Side-chain choices in a minibinder for an SRPBCC family protein

The surface this binder covers is mostly helical and largely nonpolar, with a tryptophan and a histidine toward one end and an arginine toward the other. It belongs to an SRPBCC family protein from Roseobacteraceae. All structures and binding effects described here come from computational prediction, not laboratory measurement.

Target sequence: MGADAISGPKAVVTGTAHGALAEVWERFVFVELPDVFPNPKGPIPAVVAVEDQDGRWDTVGRSRTVVLADGMRVHEEITHSNPTGGAPAQGRAEFGYTVSNFTGPLSWLVREAHGTWVFEDQGPDTHITWTYQFCPTHTLARPLAAAIIMLFWQRYMRDGMQNVTRITGQSKTQTGSGSATPRTA

Starting binder, 94 residues: GELERLRAIYALYREFFRMALRYLAENRRPRPPRREERRERRRGPQGGPNGPLRRRVFDLVDDYDDPNIDAKDDALLDNFDGMDAIQRILERAQ

Backbone model:
């Protein structure tokens, strides 16, 4: 149950991928996390590997282990997805996931986190919204979690969103030409 | 238990401020000191042990050119409130 846990601090970033929703979604469900988060941001390390992911990242109950450059590992599990295993309908795709089993010092601060990605048709483009919420281990940890989001995590998410929009956009523009019309929040 | 958790969180607050001070000092931009228009919210309890740290942090924040500076200022103020609250609990437990 996420309702009691969602009182913690949130971060939201948005972006626009140049491509139709079905094409952007299909590329997204196969994206490699190390390509999304190749660089650290302050104390937040790059992603170096993903383990135990088998196939598309769009099926409820599917999980994976994310391995970070500093050796930290986290468990991610998909909690909802629309569509599941197929193409988007009605101009929208969405999935949510839980992040848990933080190792190292972060485990004292954050019990779990919840992420949501929403993809919305905008004609030739796809608008993407990524929301991330930390669930602190204690009420007195909340201000620290919020500050980490404000100074570091939001920027890490923004960098990741820029990479996602580049990777999931039109395939002919991904070979070093750069995005034709990047949009950032 | 809870006291062990609070001690660990307090240590993480301290580590966060070490990182924040280093980051702000390495990225400061020279500019004239501001007048005292923002100081009342930043002073806090001057008799407490966090006064010198509070002063250093907010001096460096004023040199940091960021369009979101007010939100960062508020977040840092909330962090000092959290640190002070934990410290009071730990002192009572002794």
């Amino acid at each position: 149950m996420g309702a009691d846990a969602i009182s913690g601090p949130k971060a939201v970033v948005t972006g626009t991928a140049h491509g139709a929703l079905a094409e952007v979604w299909e590329r997204f469900v196969f994206v490699e996390l190390p390509d999304v988060f190749p660089n650290p941001k302050g104390p937040i390390p790059a992603v170096v590997a993903v383990e135990d992911q088998d196939g598309r990242w769009d099926t409820v109950g599917r999980s994976r282990t994310v391995v970070l450059a500093d050796g930290m590992r986290v468990h991610e599990e998909i909690t909802h997805s629309n569509p599941t295993g197929g193409a988007p309908a009605q101009g929208r795709a969405e999935f949510g996931y839980t992040v848990s089993n933080f190792t190292g010092p972060l485990s004292w601060l954050v019990r779990e986190a919840h992420g949501t990605w929403v993809f919305e048709d905008q004609g030739p483009d796809t608008h993407i919204t990524w929301t991330y919420q930390f669930c602190p281990t204690h009420t007195l940890a909340r201000p620290l979690a919020a500050a980490i989001i404000m100074l570091f995590w939001q920027r890490y998410m923004r960098d990741g969103m820029q990479n996602v929009t580049r990777i999931t956009g039109q395939s002919k523009t991904q070979t070093g030409s750069g995005s034709a019309t990047p949009r950032t929040a | 238990g809870e006291l062990e958790r609070l001690r660990a969180i307090y240590a993480l607050y301290r580590e966060f401020f070490r990182m924040a001070l280093r980051y702000l000092a390495e990225n400061r931009r020279p500019r004239p000191p501001r007048r005292e228009e923002r100081r009342e919210r930043r002073r806090g309890p001057q008799g407490g042990p966090n006064g010198p740290l509070r002063r250093r942090v907010f001096d460096l924040v004023d040199d940091y050119d960021d369009p979101n500076i007010d939100a960062k200022d508020d977040a840092l103020l909330d962090n000092f409130d959290g640190m002070d609250a934990i410290q009071r609990i730990l002192e009572r437990a002794q």

Each variant is made from, and compared with, the parent, meaning the best design so far. Replacements are always in the binder.

1. Y64F removes the hydroxyl from a loop tyrosine that only grazes target R155. Placed in the parent, it shifts predicted binding very unfavorably, so Y64 stays. The variant cannot be placed reliably on the target. The hydroxyl may support the loop or an interaction with R155, but so faint a contact hardly explains the loss.

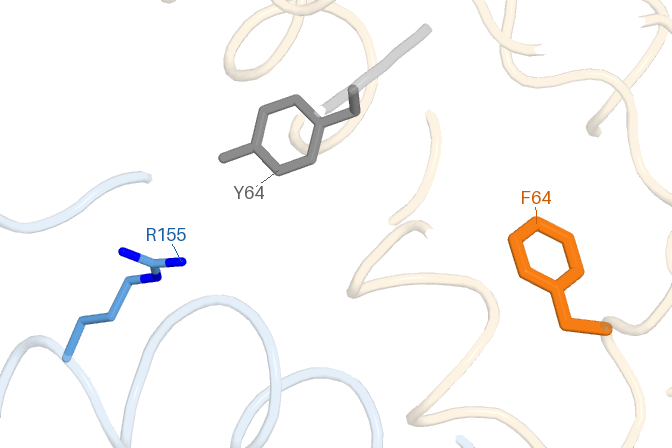
Y64F laid onto the parent's pose near target R155, with the old side chain gray, the new one orange and the target blue. These views use one predicted model apiece and draw its polar contacts as dashes; a bond that most other predictions lack is treated as absent in the text.

2. R5V and D66E come together: R5 in helix 1 rests against target W108 and H138, while D66 in a loop forms a salt bridge with target R155. This form of the binder is predicted to grip less tightly and is dropped. V5 touches only W108, E66 keeps the bridge, and helix 4 loses contacts with target A147 and L151. Either replacement could be responsible.

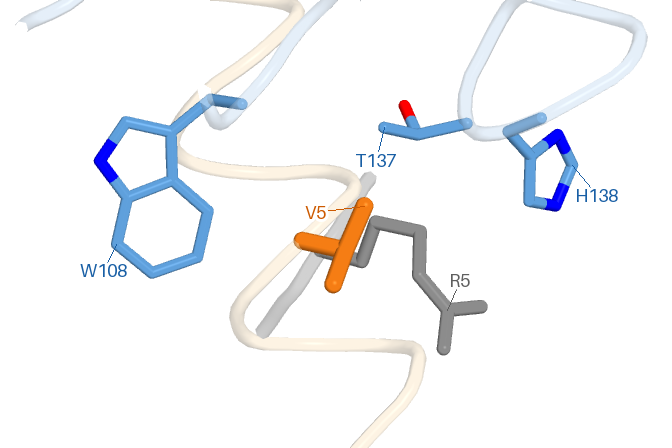
R5V beside target W108, T137 and H138.

3. Y10D replaces a helix 1 tyrosine that has no lasting target contact. It is expected to impair binding severely, and Y10 stays. No dependable bound arrangement emerges. Aspartate is charged and a poor helix former, so the damage may lie in the binder's own fold.

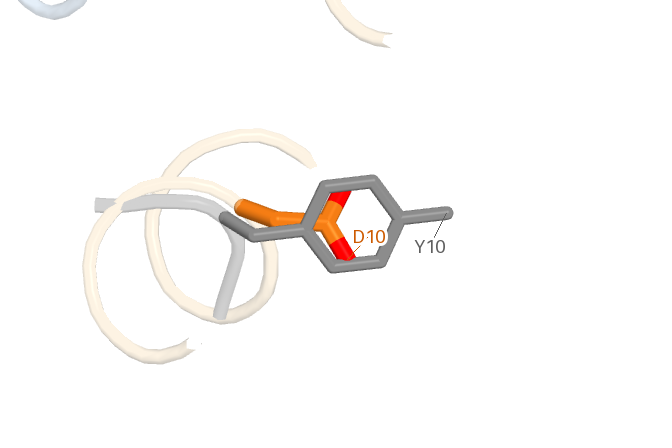
Y10D, with no target residue near enough to draw.

4. K72I replaces a helix 4 lysine that lies against target M150 and L151, close to the positive R155. Relative to the parent, it is predicted to be beneficial for binding and is carried forward. I72 touches M150, and binder N79 moves its hydrogen bond from the backbone of target P143 to that of L144. The gain plausibly comes from removing charge repulsion while keeping nonpolar contact.

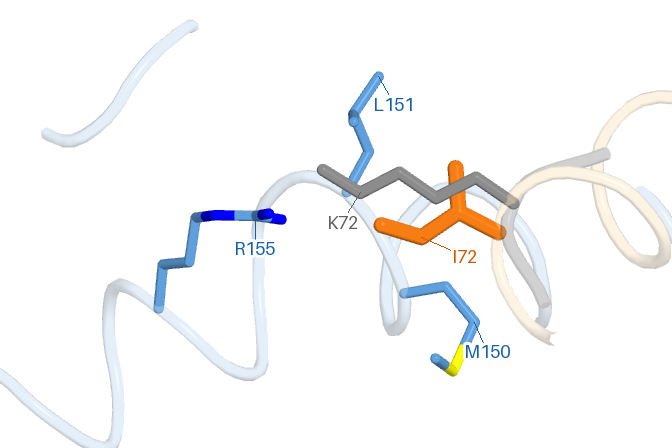
K72I beside target M150, L151 and R155.

5. Y13M replaces a helix 1 tyrosine that leans on target L144 and hydrogen-bonds to the backbone of L140 and L144. It yields a binder modelled to grip far less firmly, so the parent stands. M13 still touches L144 but makes neither hydrogen bond, which probably accounts for much of the loss.

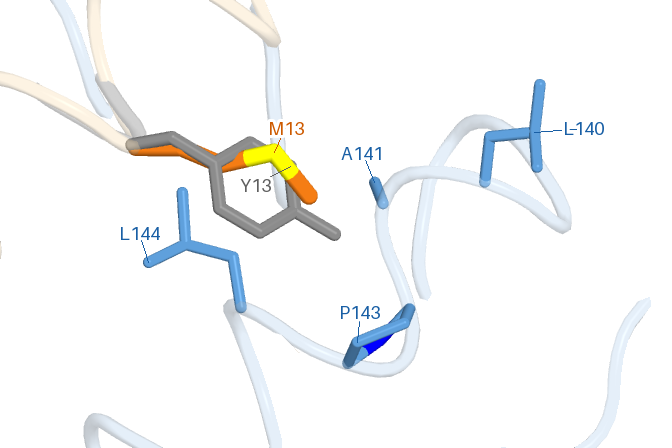
Y13M beside target L140, A141, P143 and L144.

6. I72L exchanges the isoleucine on target M150 for its isomer. Placed in the parent, it leaves computed binding about where it was, and I72 stays. L72 reaches both M150 and L151, suggesting that branching matters little once this side chain is uncharged and nonpolar.

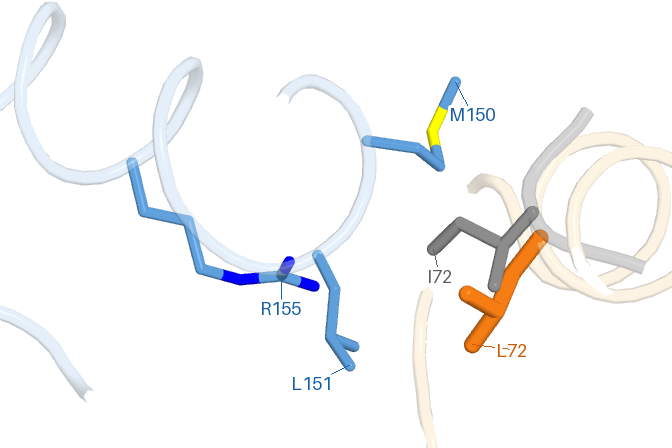
I72L beside target M150, L151 and R155.

7. F16Q replaces a helix 1 ring nestled among target L144, A147, I148, L151 and F152. The F16Q form is predicted to grip far less tightly and is dropped. Q16 retains only L144, and binder Y64 loses a hydrogen bond to target R155. A polar amide is presumably a poor filling for this hydrophobic patch.

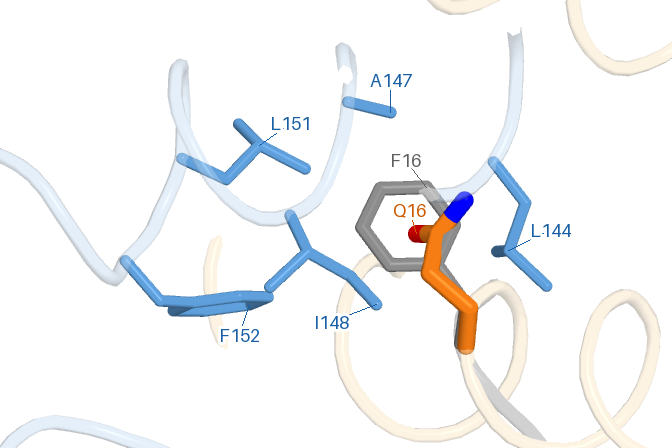
F16Q among target L144, A147, I148, L151 and F152.

8. D78S removes a helix 4 charge that just brushes target P143. It is expected to make little difference to binding, and D78 stays. Serine is equally peripheral, so neither side chain seems to contribute much.

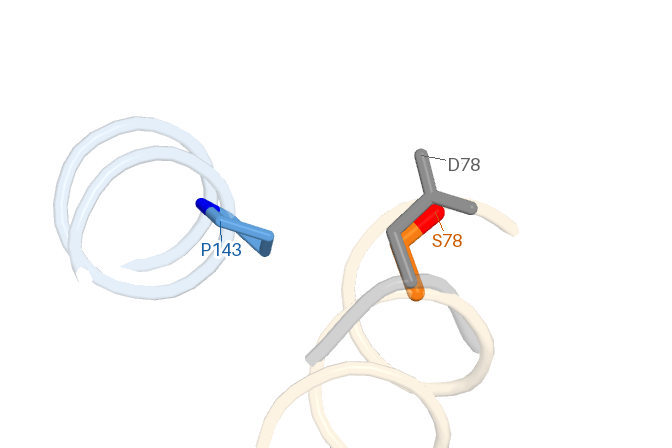
D78S near target P143.

9. R5L puts leucine in place of the arginine on target W108 and H138. Relative to the parent, it is predicted to be about neutral and is not adopted. L5 keeps both contacts and adds target T137, while binder Y23 loses touch with target L151. Leucine may simply stand in for arginine's hydrocarbon stem.

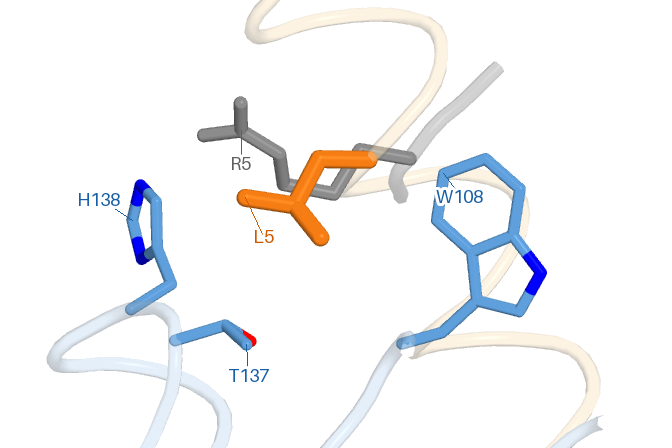
R5L beside target W108, T137 and H138.

10. E2Y replaces a glutamate at the start of helix 1 that hydrogen-bonds to target H138 in the parent. It yields a binder computed to grip less firmly, so E2 stays. Tyrosine only skims H138, and binder R5 loses its contact there too. The ring apparently cannot make up for the polar interaction.

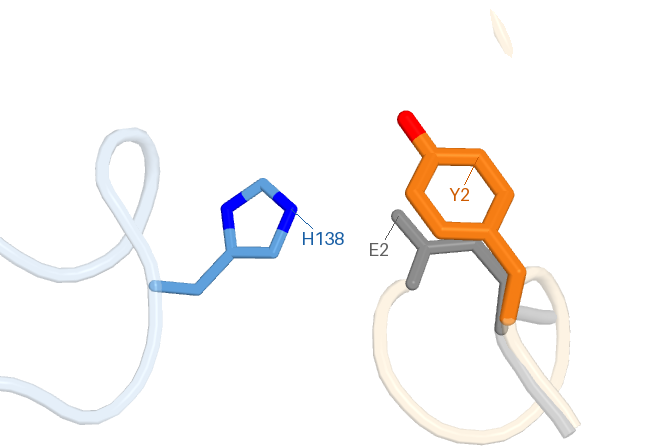
E2Y near target H138.

11. L6V and A75L are paired: L6 in helix 1 touches target H138, and A75 in helix 4 sits against target A147 and M150. Together they shift predicted binding very unfavorably, and neither is kept. V6 now meets target L140, L75 meets target A146 and M150, and binder Y13 loses its hydrogen bond to target L144. Extra bulk at 75 may displace the helices, although the two effects cannot be separated.

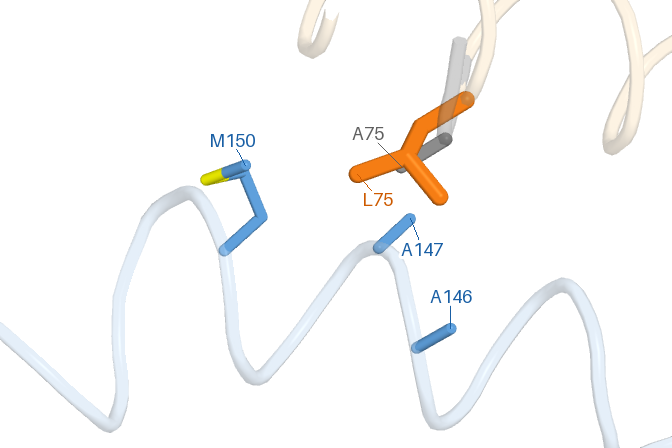
A75L beside target A146, A147 and M150.

12. I9L alters a helix 1 residue that contacts target H138 and A141. The I9L form is modelled to grip about as tightly, and I9 stays. L9 keeps A141 and trades H138 for L140, so this site appears to accept either nonpolar shape.

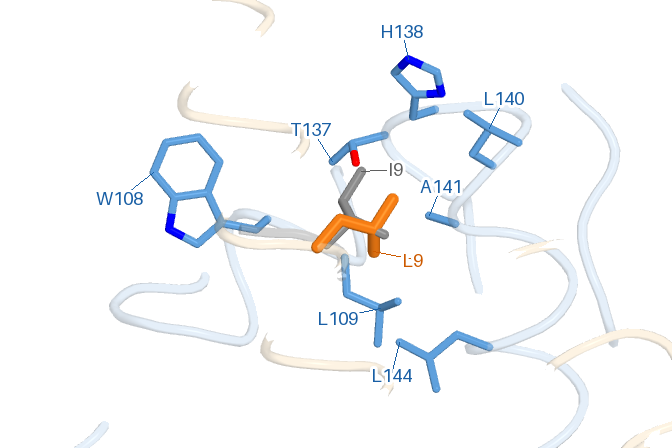
I9L among target W108, L109, T137, H138, L140, A141 and L144.

13. N79A trims a helix 4 asparagine that hydrogen-bonds to the backbone of target L144. It is expected to improve binding, and this variant becomes the parent. A79 only lightly meets target P143 and A147, so new contacts do not explain the gain. Alanine favors helices and avoids the cost of stripping water from an amide, which may outweigh the lost bond.

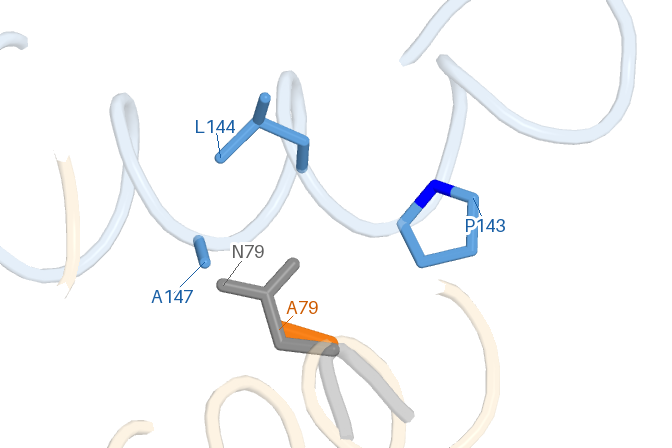
N79A beside target P143, L144 and A147.

14. R5L returns in the parent carrying A79, where R5 still lies on target W108 and H138. It is again predicted to be roughly neutral for binding, and the parent stands. L5 adds target T137 and binder E2 settles against target H138, apparently with little net benefit.

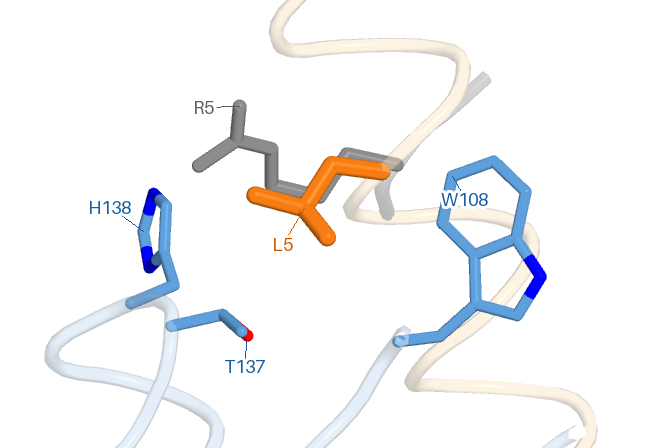
R5L with target W108, T137 and H138.

15. Y13L puts leucine in place of the tyrosine bonded to the backbone of target L140 and L144. It yields a binder predicted to grip far less firmly, so Y13 stays. Like methionine, leucine touches L144 without either hydrogen bond. Nonpolar contact alone seems insufficient, though neither variant separates the hydroxyl's role from the ring's.

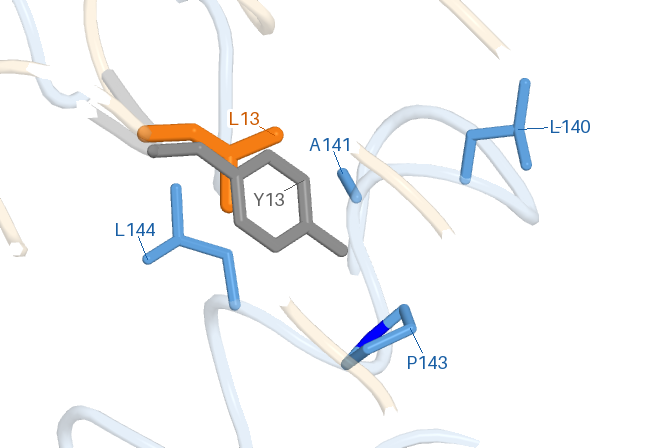
Y13L beside target L140, A141, P143 and L144.

16. R5L is combined with P45R: R5 contacts target W108 and H138, while P45 lies in a loop with no persistent target contact. Placed in the parent, the pair shifts predicted binding favorably, and both are kept. L5 again adds target T137 and binder L6 reaches target L140, but R45 finds no stable partner on the target. Since R5L alone is neutral in this parent, P45R seems to contribute, by itself or with L5, in a way the contacts do not explain.

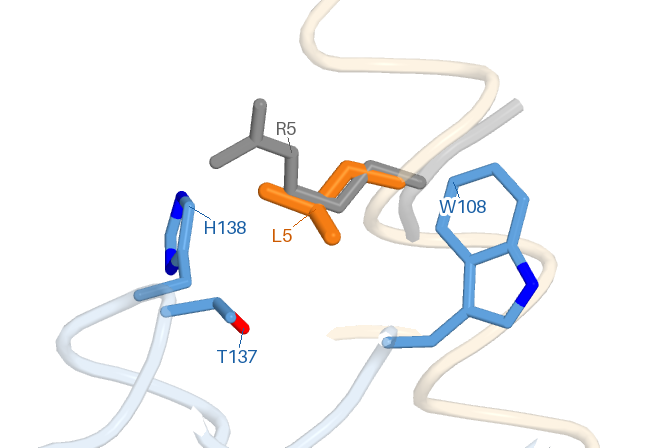
R5L next to target W108, T137 and H138.

The best design overall carries R5L, P45R, K72I and N79A. Its predicted binding is far better than that of the starting binder, and its interface is modelled with confidence.

Final binder: GELELLRAIYALYREFFRMALRYLAENRRPRPPRREERRERRRGRQGGPNGPLRRRVFDLVDDYDDPNIDAIDDALLDAFDGMDAIQRILERAQ

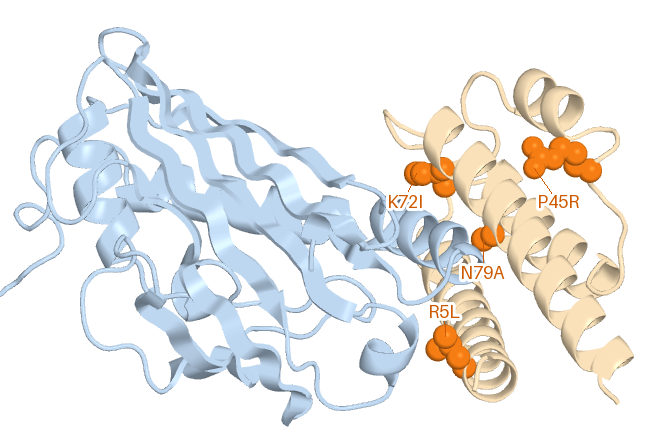
The final complex, with the target pale blue, the binder pale orange and side chains that differ from the start as orange spheres.

Against this target, the predictions favor a helix 1 anchored by two aromatic residues: F16 in the hydrophobic patch around target I148, and Y13 hydrogen-bonded to the backbone of target L140 and L144. Nonpolar binder residues at 5, 6, 8, 9 and 12 cover the region around target W108 and H138, with E2 supplying a hydrogen bond to the histidine. At the other end, binder Y23 and Y64 hydrogen-bond to target R155, and binder D66 pairs with its charge.

On helix 4, the predictions favor isoleucine or leucine at 72, alanine at 79 and, less certainly, a small residue at 75. They also favor keeping binder Y10 and pairing R45 with L5, although neither Y10 nor R45 steadily touches the target. They argue against lysine at 72 near target R155, a polar replacement for F16, and purely nonpolar replacements for Y13 or Y64.